Mutating a minibinder against the ribosomal processing cysteine protease Prp

The target was the ribosomal processing cysteine protease Prp from Clostridiales bacterium.

Target sequence: MIRIVIWKDTKGNILGFSSEGHAGYEEEGKDIICASISTLFTTAVNALEEQLSWKDFYMVTGNESNFCEVWTPEGITDKERETANVILKTIIRGILDVEESVREEYGSDYLQVTTKTK

Starting binder sequence: SPVLLIILGAVENALLTLVENGIDKETVRELMDRVFDKLLKRNEDDPDMRRAIKDQQDEFEERIAQI

The predicted pose of the binder on its target:
């Protein structure tokens, strides 16, 4: 199971998201799920770094949990927040479309997305 | 399966949208190339699926070139 948590504030700004787990190493054809989520996460990090020059705003572990997380730093300007929202909302749209497709074909045991508000 | 292609399309659309918003084309191309290469290798014994993946890769390259 890959579990994704998306964090929003009450204004609808995206504060960040995390991903943890595996779709399954023993099931061929499930590699697209892991590859898709990994690619979307990496693109979000690269885009934020390229556009905003942020540092220390993501974490990737190389352990069995496969945990990764990207977040918006504290104290960013309104313009930086607007740019981050465009990037993160675009990536989240892709994540949600992948989740829908995975649920329809393979069921809910491989990828789940939860949205939480702070 | 058609689901593989739908999932691949969801990733492509998100990444191409970011390129339209100023994200570097080469960064996106390199990430998508890794996905395409993995899928082609996984389907090396399925000629119809390989053709579909290659067609989608060609369409991706055309779309990103137009941006």
């Amino acid at each position: 199971m890959i579990r994704i948590v998306i964090w929003k504030d009450t204004k609808g700004n995206i504060l960040g998201f995390s991903s943890e787990g595996h779709a399954g190493y023993e099931e061929e054809g499930k590699d697209i799920i892991c590859a898709s989520i990994s690619t979307l996460f990496t693109t979000a990090v690269n885009a934020l770094e390229e556009q905003l020059s942020w540092k220390d705003f993501y974490m990737v572990t190389g352990n069995e949990s496969n945990f990764c997380e990207v977040w918006t730093p504290e104290g960013i300007t309104d313009k930086e927040r607007e740019t981050a929202n465009v990037i993160l909302k675009t990536i989240i749209r892709g994540i949600l479309d992948v989740e829908e497709s995975v649920r329809e074909e393979y069921g809910s045991d491989y990828l789940q997305v939860t949205t939480k508000t702070k | 399966s058609p689901v593989l292609l739908i999932i691949l399309g969801a990733v492509e659309n998100a990444l191409l949208t970011l390129v339209e918003n100023g994200i570097d084309k080469e960064t996106v191309r390199e990430l998508m190339d890794r996905v395409f290469d993995k899928l082609l290798k996984r389907n090396e014994d399925d000629p119809d699926m390989r053709r579909a993946i290659k067609d989608q890769q060609d369409e991706f390259e055309e779309r990103i070139a137009q941006i």

Every structure and outcome here was computed, and none was measured.

1. The first mutant combined I23V and K38F. In the starting binder, loop residue I23 lay against target A47 and Q51, while K38 in helix 2 grazed target A35. Predicted affinity after these mutations improved, and the mutant became the parent. V23 kept A47, and F38 rested on target D31 and A35. An aromatic ring probably covered this surface better than a flexible lysine, although either mutation could have supplied the gain.

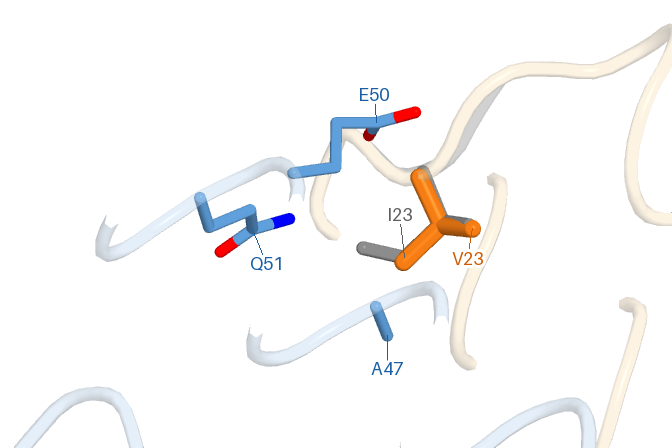
I23V beside target A47, E50 and Q51, with the old side chain gray, the new one orange and target residues blue. Each close-up shows one of several predicted models, with close polar atoms joined by dashes; a bond that most other predictions lack is treated as absent in the text.

2. T27L and L31Q changed helix 2, where T27 had brushed target N46 and E50, and L31 had covered target T42 and T43. With both, the modelled complex was far more stable, and this became the parent. L27 settled against N46 and E50, while Q31 kept T43. Binder G22 gained a backbone hydrogen bond to target Q51, and binder D24 lost its own to E50. Leucine's longer reach and glutamine's compatibility with polar threonines may both have helped.

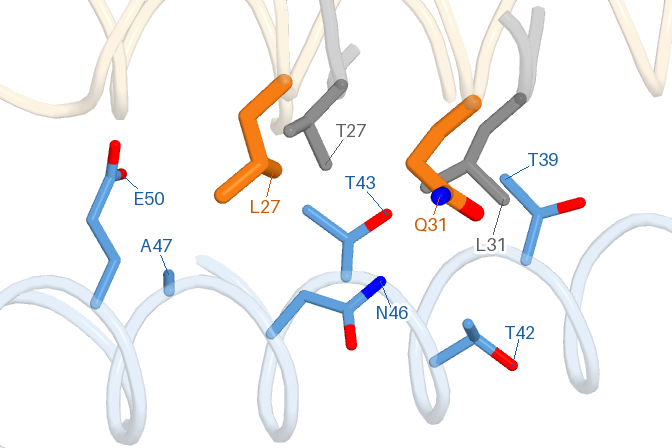
T27L and L31Q near target T42, T43, N46 and E50.

3. D24S, V35F and R42E came together. Loop residue D24 had sat near the like charge of target E50; in helix 2, V35 had touched target T39, and R42 had formed a salt bridge with target D31. Computed affinity turned out higher, and all three were carried into the new parent. S24 hydrogen-bonded to E50 through backbone and side chain, F35 spread over target I32, A35 and S36, and binder V3 reached target S101. Relieving repulsion at E50 and burying a larger side chain plausibly outweighed placing E42 beside the acidic D31.

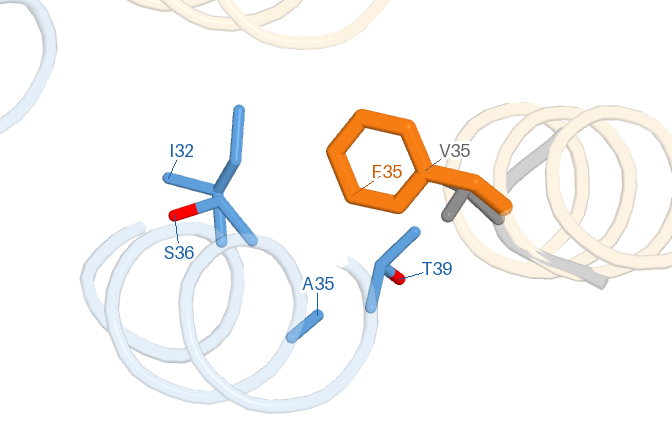
V35F among target I32, A35, S36 and T39.

4. V3P and I6L altered the start of helix 1, where V3 had contacted target S101, E105 and Y106, and I6 had just reached S101. Predicted affinity was essentially unchanged, so the parent stayed. P3 retained E105 and Y106, and L6 remained marginal. Proline is often tolerated in a helix's first turn, which may explain the indifference.

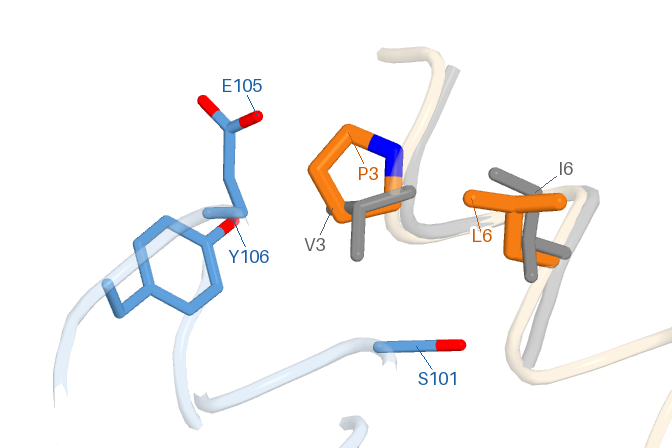
V3P and I6L beside target S101, E105 and Y106.

5. A10R and V11I lay farther along helix 1. A10 had skimmed target G94, D97 and V98, and V11 had rested on target S36 and L40. The complex was predicted to be about as stable as before, and the parent was kept. R10 met D97 and hydrogen-bonded to target S101, while I11 preserved valine's contacts. Binder V3 lost S101 and binder I7 lost V98, perhaps cancelling any gain.

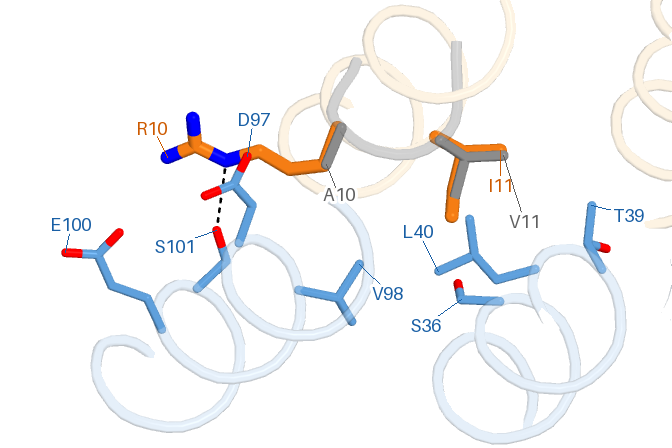
A10R and V11I with target S36, L40, D97 and S101.

6. A10I and A14W enlarged two alanines in helix 1. A10 had lightly touched target G94, D97 and V98, and A14 target L40, T90 and G94. Computed affinity came out about the same, leaving the parent in place. I10 fitted more closely against its neighbors, and W14 covered target T90, R93 and G94 while hydrogen-bonding to D97. Binder V11 lost L40, however, so the new contacts may have come at the expense of existing packing.

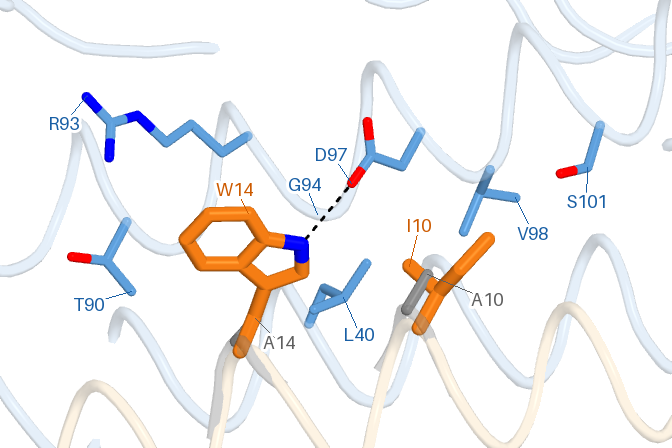
A10I and A14W facing target L40, T90, R93, G94, D97 and V98.

7. S1D was paired with A14L. The binder's terminal S1 had grazed target Y106, and A14 had sat loosely by target L40, T90 and G94. Predicted affinity was reduced, and the mutant was dropped. D1 hydrogen-bonded to Y106 and L14 lay on target T90, R93 and G94, but binder V11 lost target S36 and L40, and binder V3 lost target S101. Bulk at position 14 may have propped helix 1 away from the target, though S1D was not tested separately.

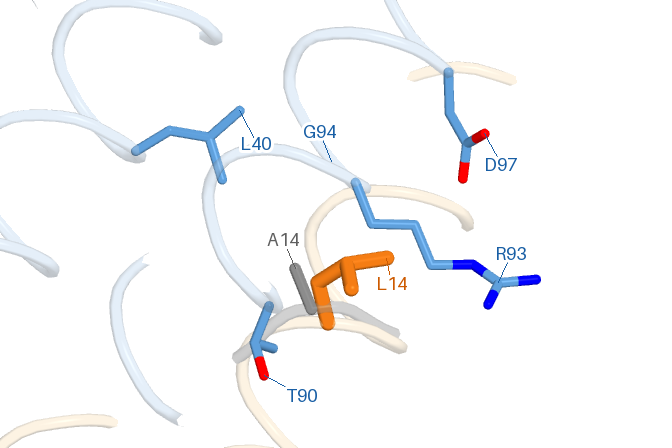
A14L near target L40, T90, R93 and G94.

8. L4V shortened a helix 1 residue that had leaned on target I32, and E59D changed a helix 3 residue with no lasting target contact. The modelled complex remained about as stable as the parent, which was retained. V4 still reached I32, D59 stayed out of the interface, and binder S1 gained a hydrogen bond to target E105. A smaller hydrophobic residue apparently sufficed at position 4.

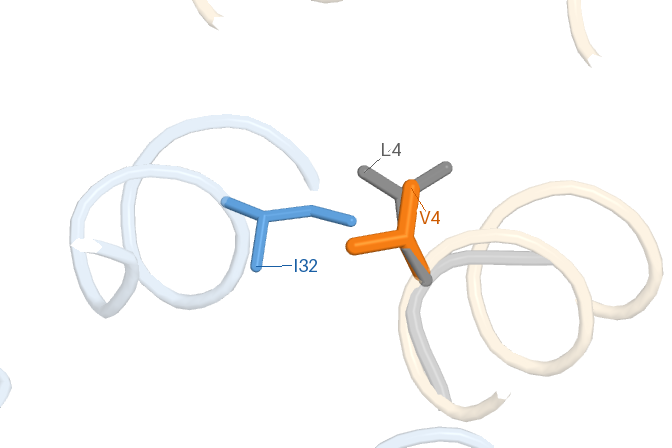
L4V next to target I32.

9. A14H and L39Y replaced the alanine near target L40, T90 and G94 and a helix 2 leucine resting on target I32. Predicted affinity turned out lower, so neither was kept. H14 contacted target R93 and G94 and hydrogen-bonded to target D97, while Y39 stayed on I32. Binder I7 lost I32 and binder V11 lost target S36, again suggesting that added bulk disturbed the seating of helix 1.

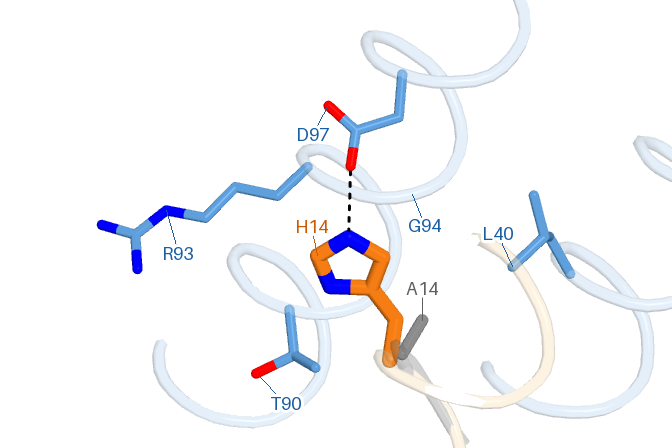
A14H near target T90, R93, G94 and D97.

10. I6Q and V11T made helix 1 more polar. I6 had brushed target S101, and V11 had contacted target S36 and L40. Computed affinity was effectively unchanged, and the parent stood. Q6 remained peripheral, T11 hydrogen-bonded to S36 while touching target T39 and L40, and binder I7 gained target V102. Threonine probably substituted well because it shares valine's branched shape and its hydroxyl found a partner.

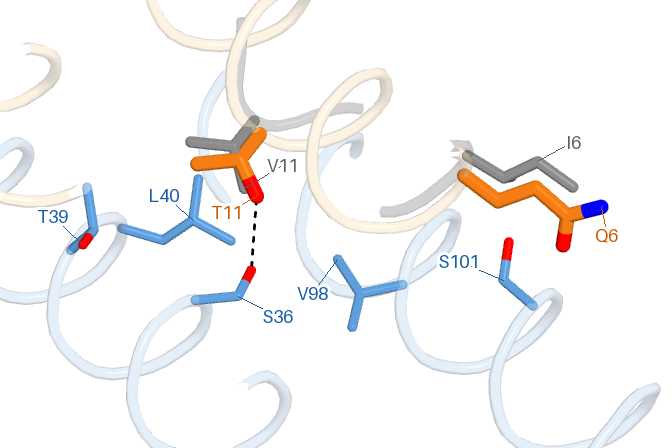
I6Q and V11T with target S36, T39, L40 and S101.

11. N21T changed a helix 1 residue lying on target V86, and F38Y added a hydroxyl to the ring covering target D31, I32 and A35. With these mutations, the complex was expected to be about as stable as before, and the parent remained. T21 kept V86, whereas Y38 held only A35. The contacts did not explain why this thinner packing carried no evident cost.

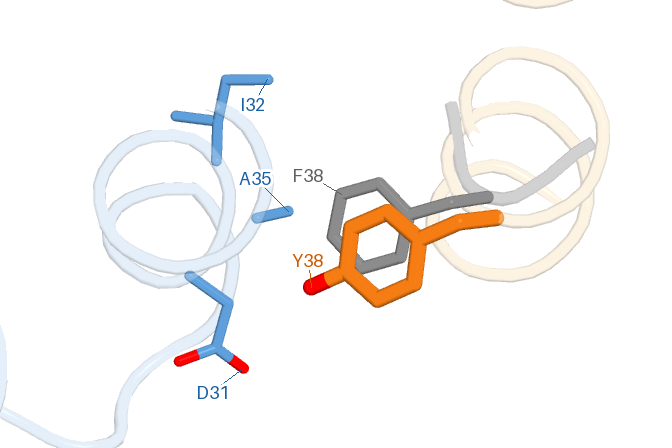
F38Y beside target D31, I32 and A35.

12. L18F came with E42Q. L18 in helix 1 had nestled against target I87, T90 and I91, and E42 had sat near the like charge of target D31. Modelled affinity proved lower, and the mutant was set aside. F18 kept leucine's contacts and added target T43, A44 and A47, but binder V11 lost target L40. Q42 only grazed D31. Since removing a repulsion seemed unlikely to hurt, crowding by the ring was the likelier cause.

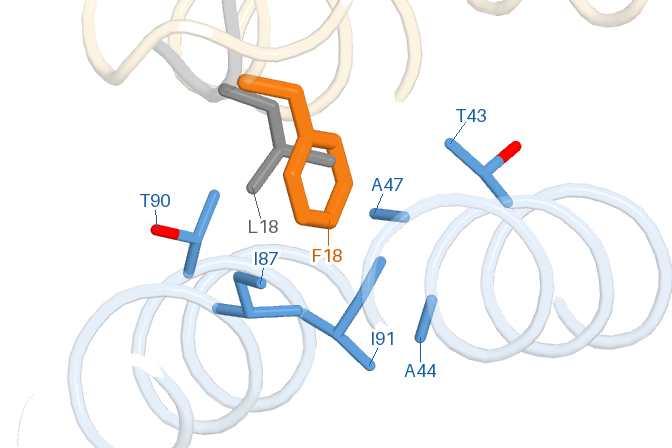
L18F among target T43, A44, A47, I87, T90 and I91.

13. V11I returned alongside L15Q. In helix 1, V11 had touched target S36 and L40, and L15 target T43. Predicted affinity stayed about level, so the parent was kept. I11 held the same partners and Q15 added a hydrogen bond to its contact with T43, while binder I7 lost target V98. That bond may merely have repaid the cost of taking a polar group out of water.

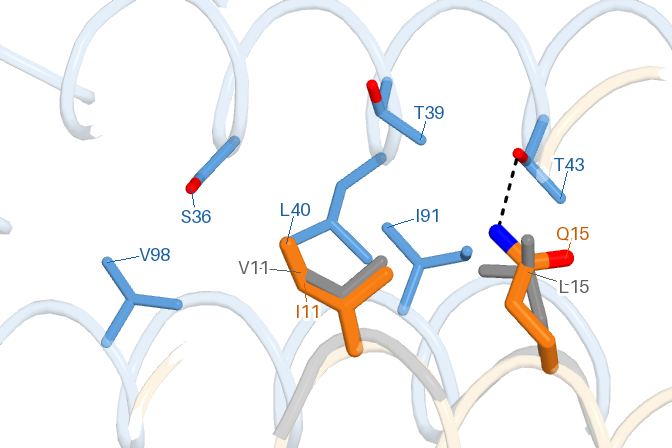
V11I and L15Q near target S36, L40, T43 and V98.

14. L4A and L27E removed binder leucines that had rested on target I32 and on target N46 and E50, respectively. The computed complex was about as stable as before, and neither mutation was adopted. A4 scarcely reached I32, while E27 lay against N46 and hydrogen-bonded to it. Position 4 seemed to contribute little, and the polar surface facing position 27 apparently accepted either packing or hydrogen bonding.

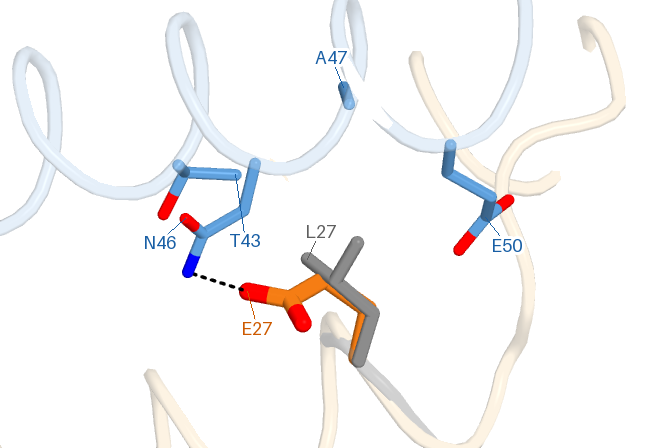
L27E beside target T43, N46, A47 and E50.

15. V23H, L27F and E42Y introduced three rings. V23 had sat on target A47, L27 on target N46 and E50, and E42 near target D31. Predicted affinity turned out far lower, and the parent stayed. H23 shifted to target Q51 and I87, and F27 to target T43 and N46. Y42 touched target G29 and D31, hydrogen-bonding to the G29 backbone. Binder G22 and S24 lost their backbone hydrogen bonds to Q51 and E50, and binder V3 lost target S101. Bulk at position 23 or 27 probably dislodged the loop.

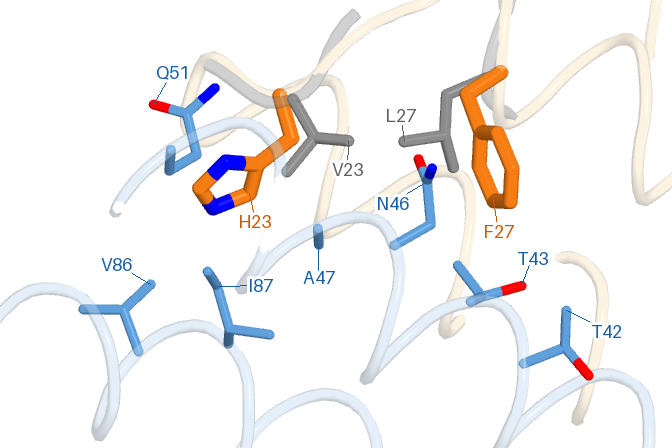
V23H and L27F with target T43, N46, A47, Q51 and I87.

16. Q31S accompanied E42Y in helix 2. In the parent, Q31 had only skimmed target T39, T42, T43 and N46, and E42 had faced target D31. Modelled affinity was about unchanged, and the parent was retained. S31 hydrogen-bonded to T43, while Y42 bonded to the backbone of target G29 and covered target G29, D31 and I32. Tyrosine's tolerance here suggested that the previous mutant's loss arose from its other mutations.

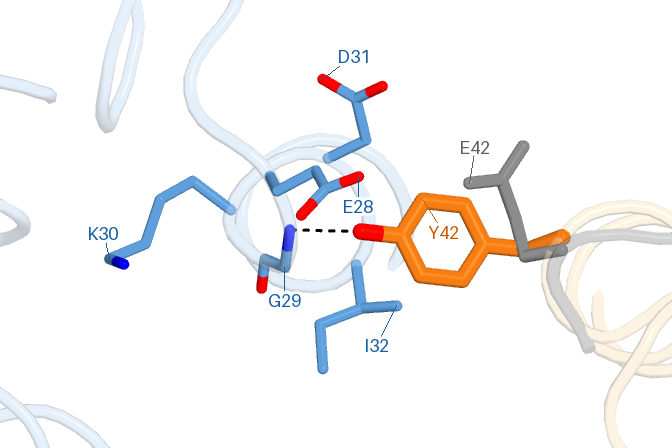
E42Y near target G29, D31 and I32.

17. A14R and V23F replaced the alanine beside target L40, T90 and G94 and the loop valine on target A47. The complex was predicted to be far less stable, and the mutant was discarded. R14 contacted target R93 and G94 and formed a salt bridge with target D97, but brought its positive charge close to that of R93. F23 left A47 and merely brushed target Q51, and binder S24 lost its side-chain hydrogen bond to target E50. Repulsion and a poorly fitting loop could both have contributed.

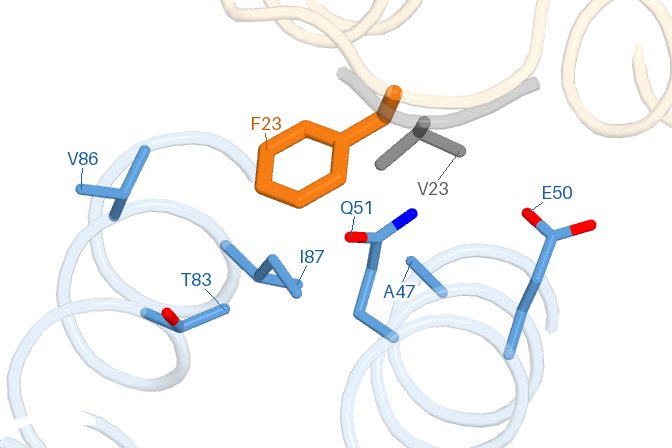
V23F near target A47, E50, Q51 and I87.

18. L18R was combined with F38Y. L18 had lain against target I87, T90 and I91, and F38 against target D31, I32 and A35. Computed affinity came out far lower, and the parent was kept. The mutant could not be placed reliably on the target, so its contacts were unknown. Because F38Y had been tolerated in mutant 11, the likely cause was arginine's charge entering a largely hydrophobic site.

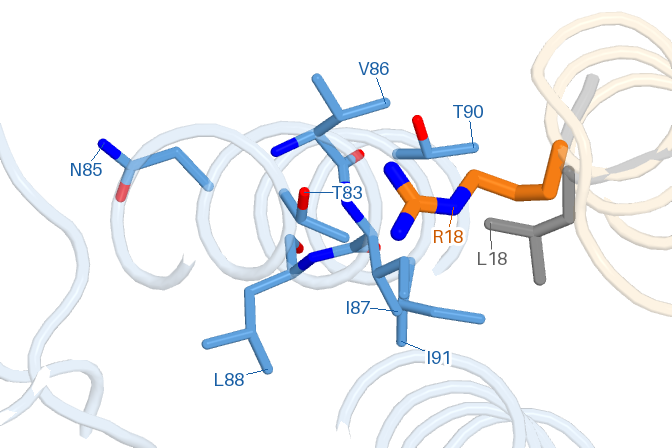
L18R laid onto the parent's pose, near target V86, I87, T90 and I91.

The best design overall was mutant 3, which carried I23V, D24S, T27L, L31Q, V35F, K38F and R42E and was predicted to bind far better than the starting binder.

Final binder sequence: SPVLLIILGAVENALLTLVENGVSKELVREQMDRFFDFLLKENEDDPDMRRAIKDQQDEFEERIAQI

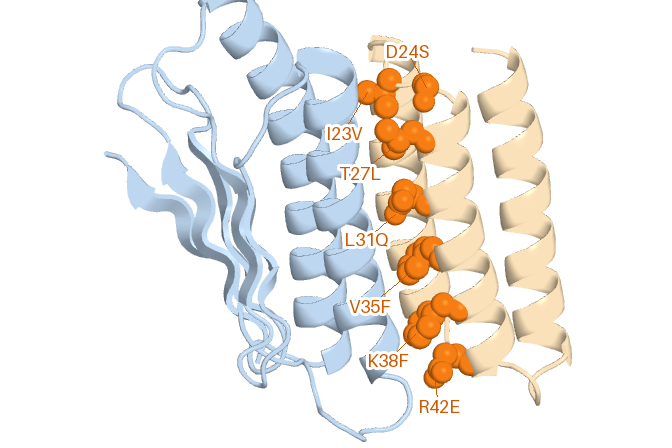
The whole final complex, with the target pale blue, the binder pale orange and the side chains that differ from the start as orange spheres.

The predictions favored a binder that laid a mostly hydrophobic face of two helices across the target. In helix 1, this meant I7 on target I32 and V98, a compact branched residue at position 11 on target S36 and L40, and leucine at 18 on target I87, T90 and I91. In helix 2, the favored design had F35 and F38 around target I32 and A35, and L27 by target N46 and E50, although each arrived with other mutations. Between the helices, it had a small valine at 23 on target A47, flanked by G22 and S24 hydrogen-bonding to target Q51 and E50.

Binder positions 3, 4, 6, 10, 15, 21, 31 and 42 accepted alternatives with little predicted change, and position 27 accepted glutamate. With the caution that no mutation was tested alone, the predictions disfavored rings at 23 and phenylalanine or arginine at 18. They also favored keeping alanine at 14, where larger residues at best broke even. Extra contacts were generally not expected to help when they displaced the packing of helix 1 or the hydrogen bonds of the loop.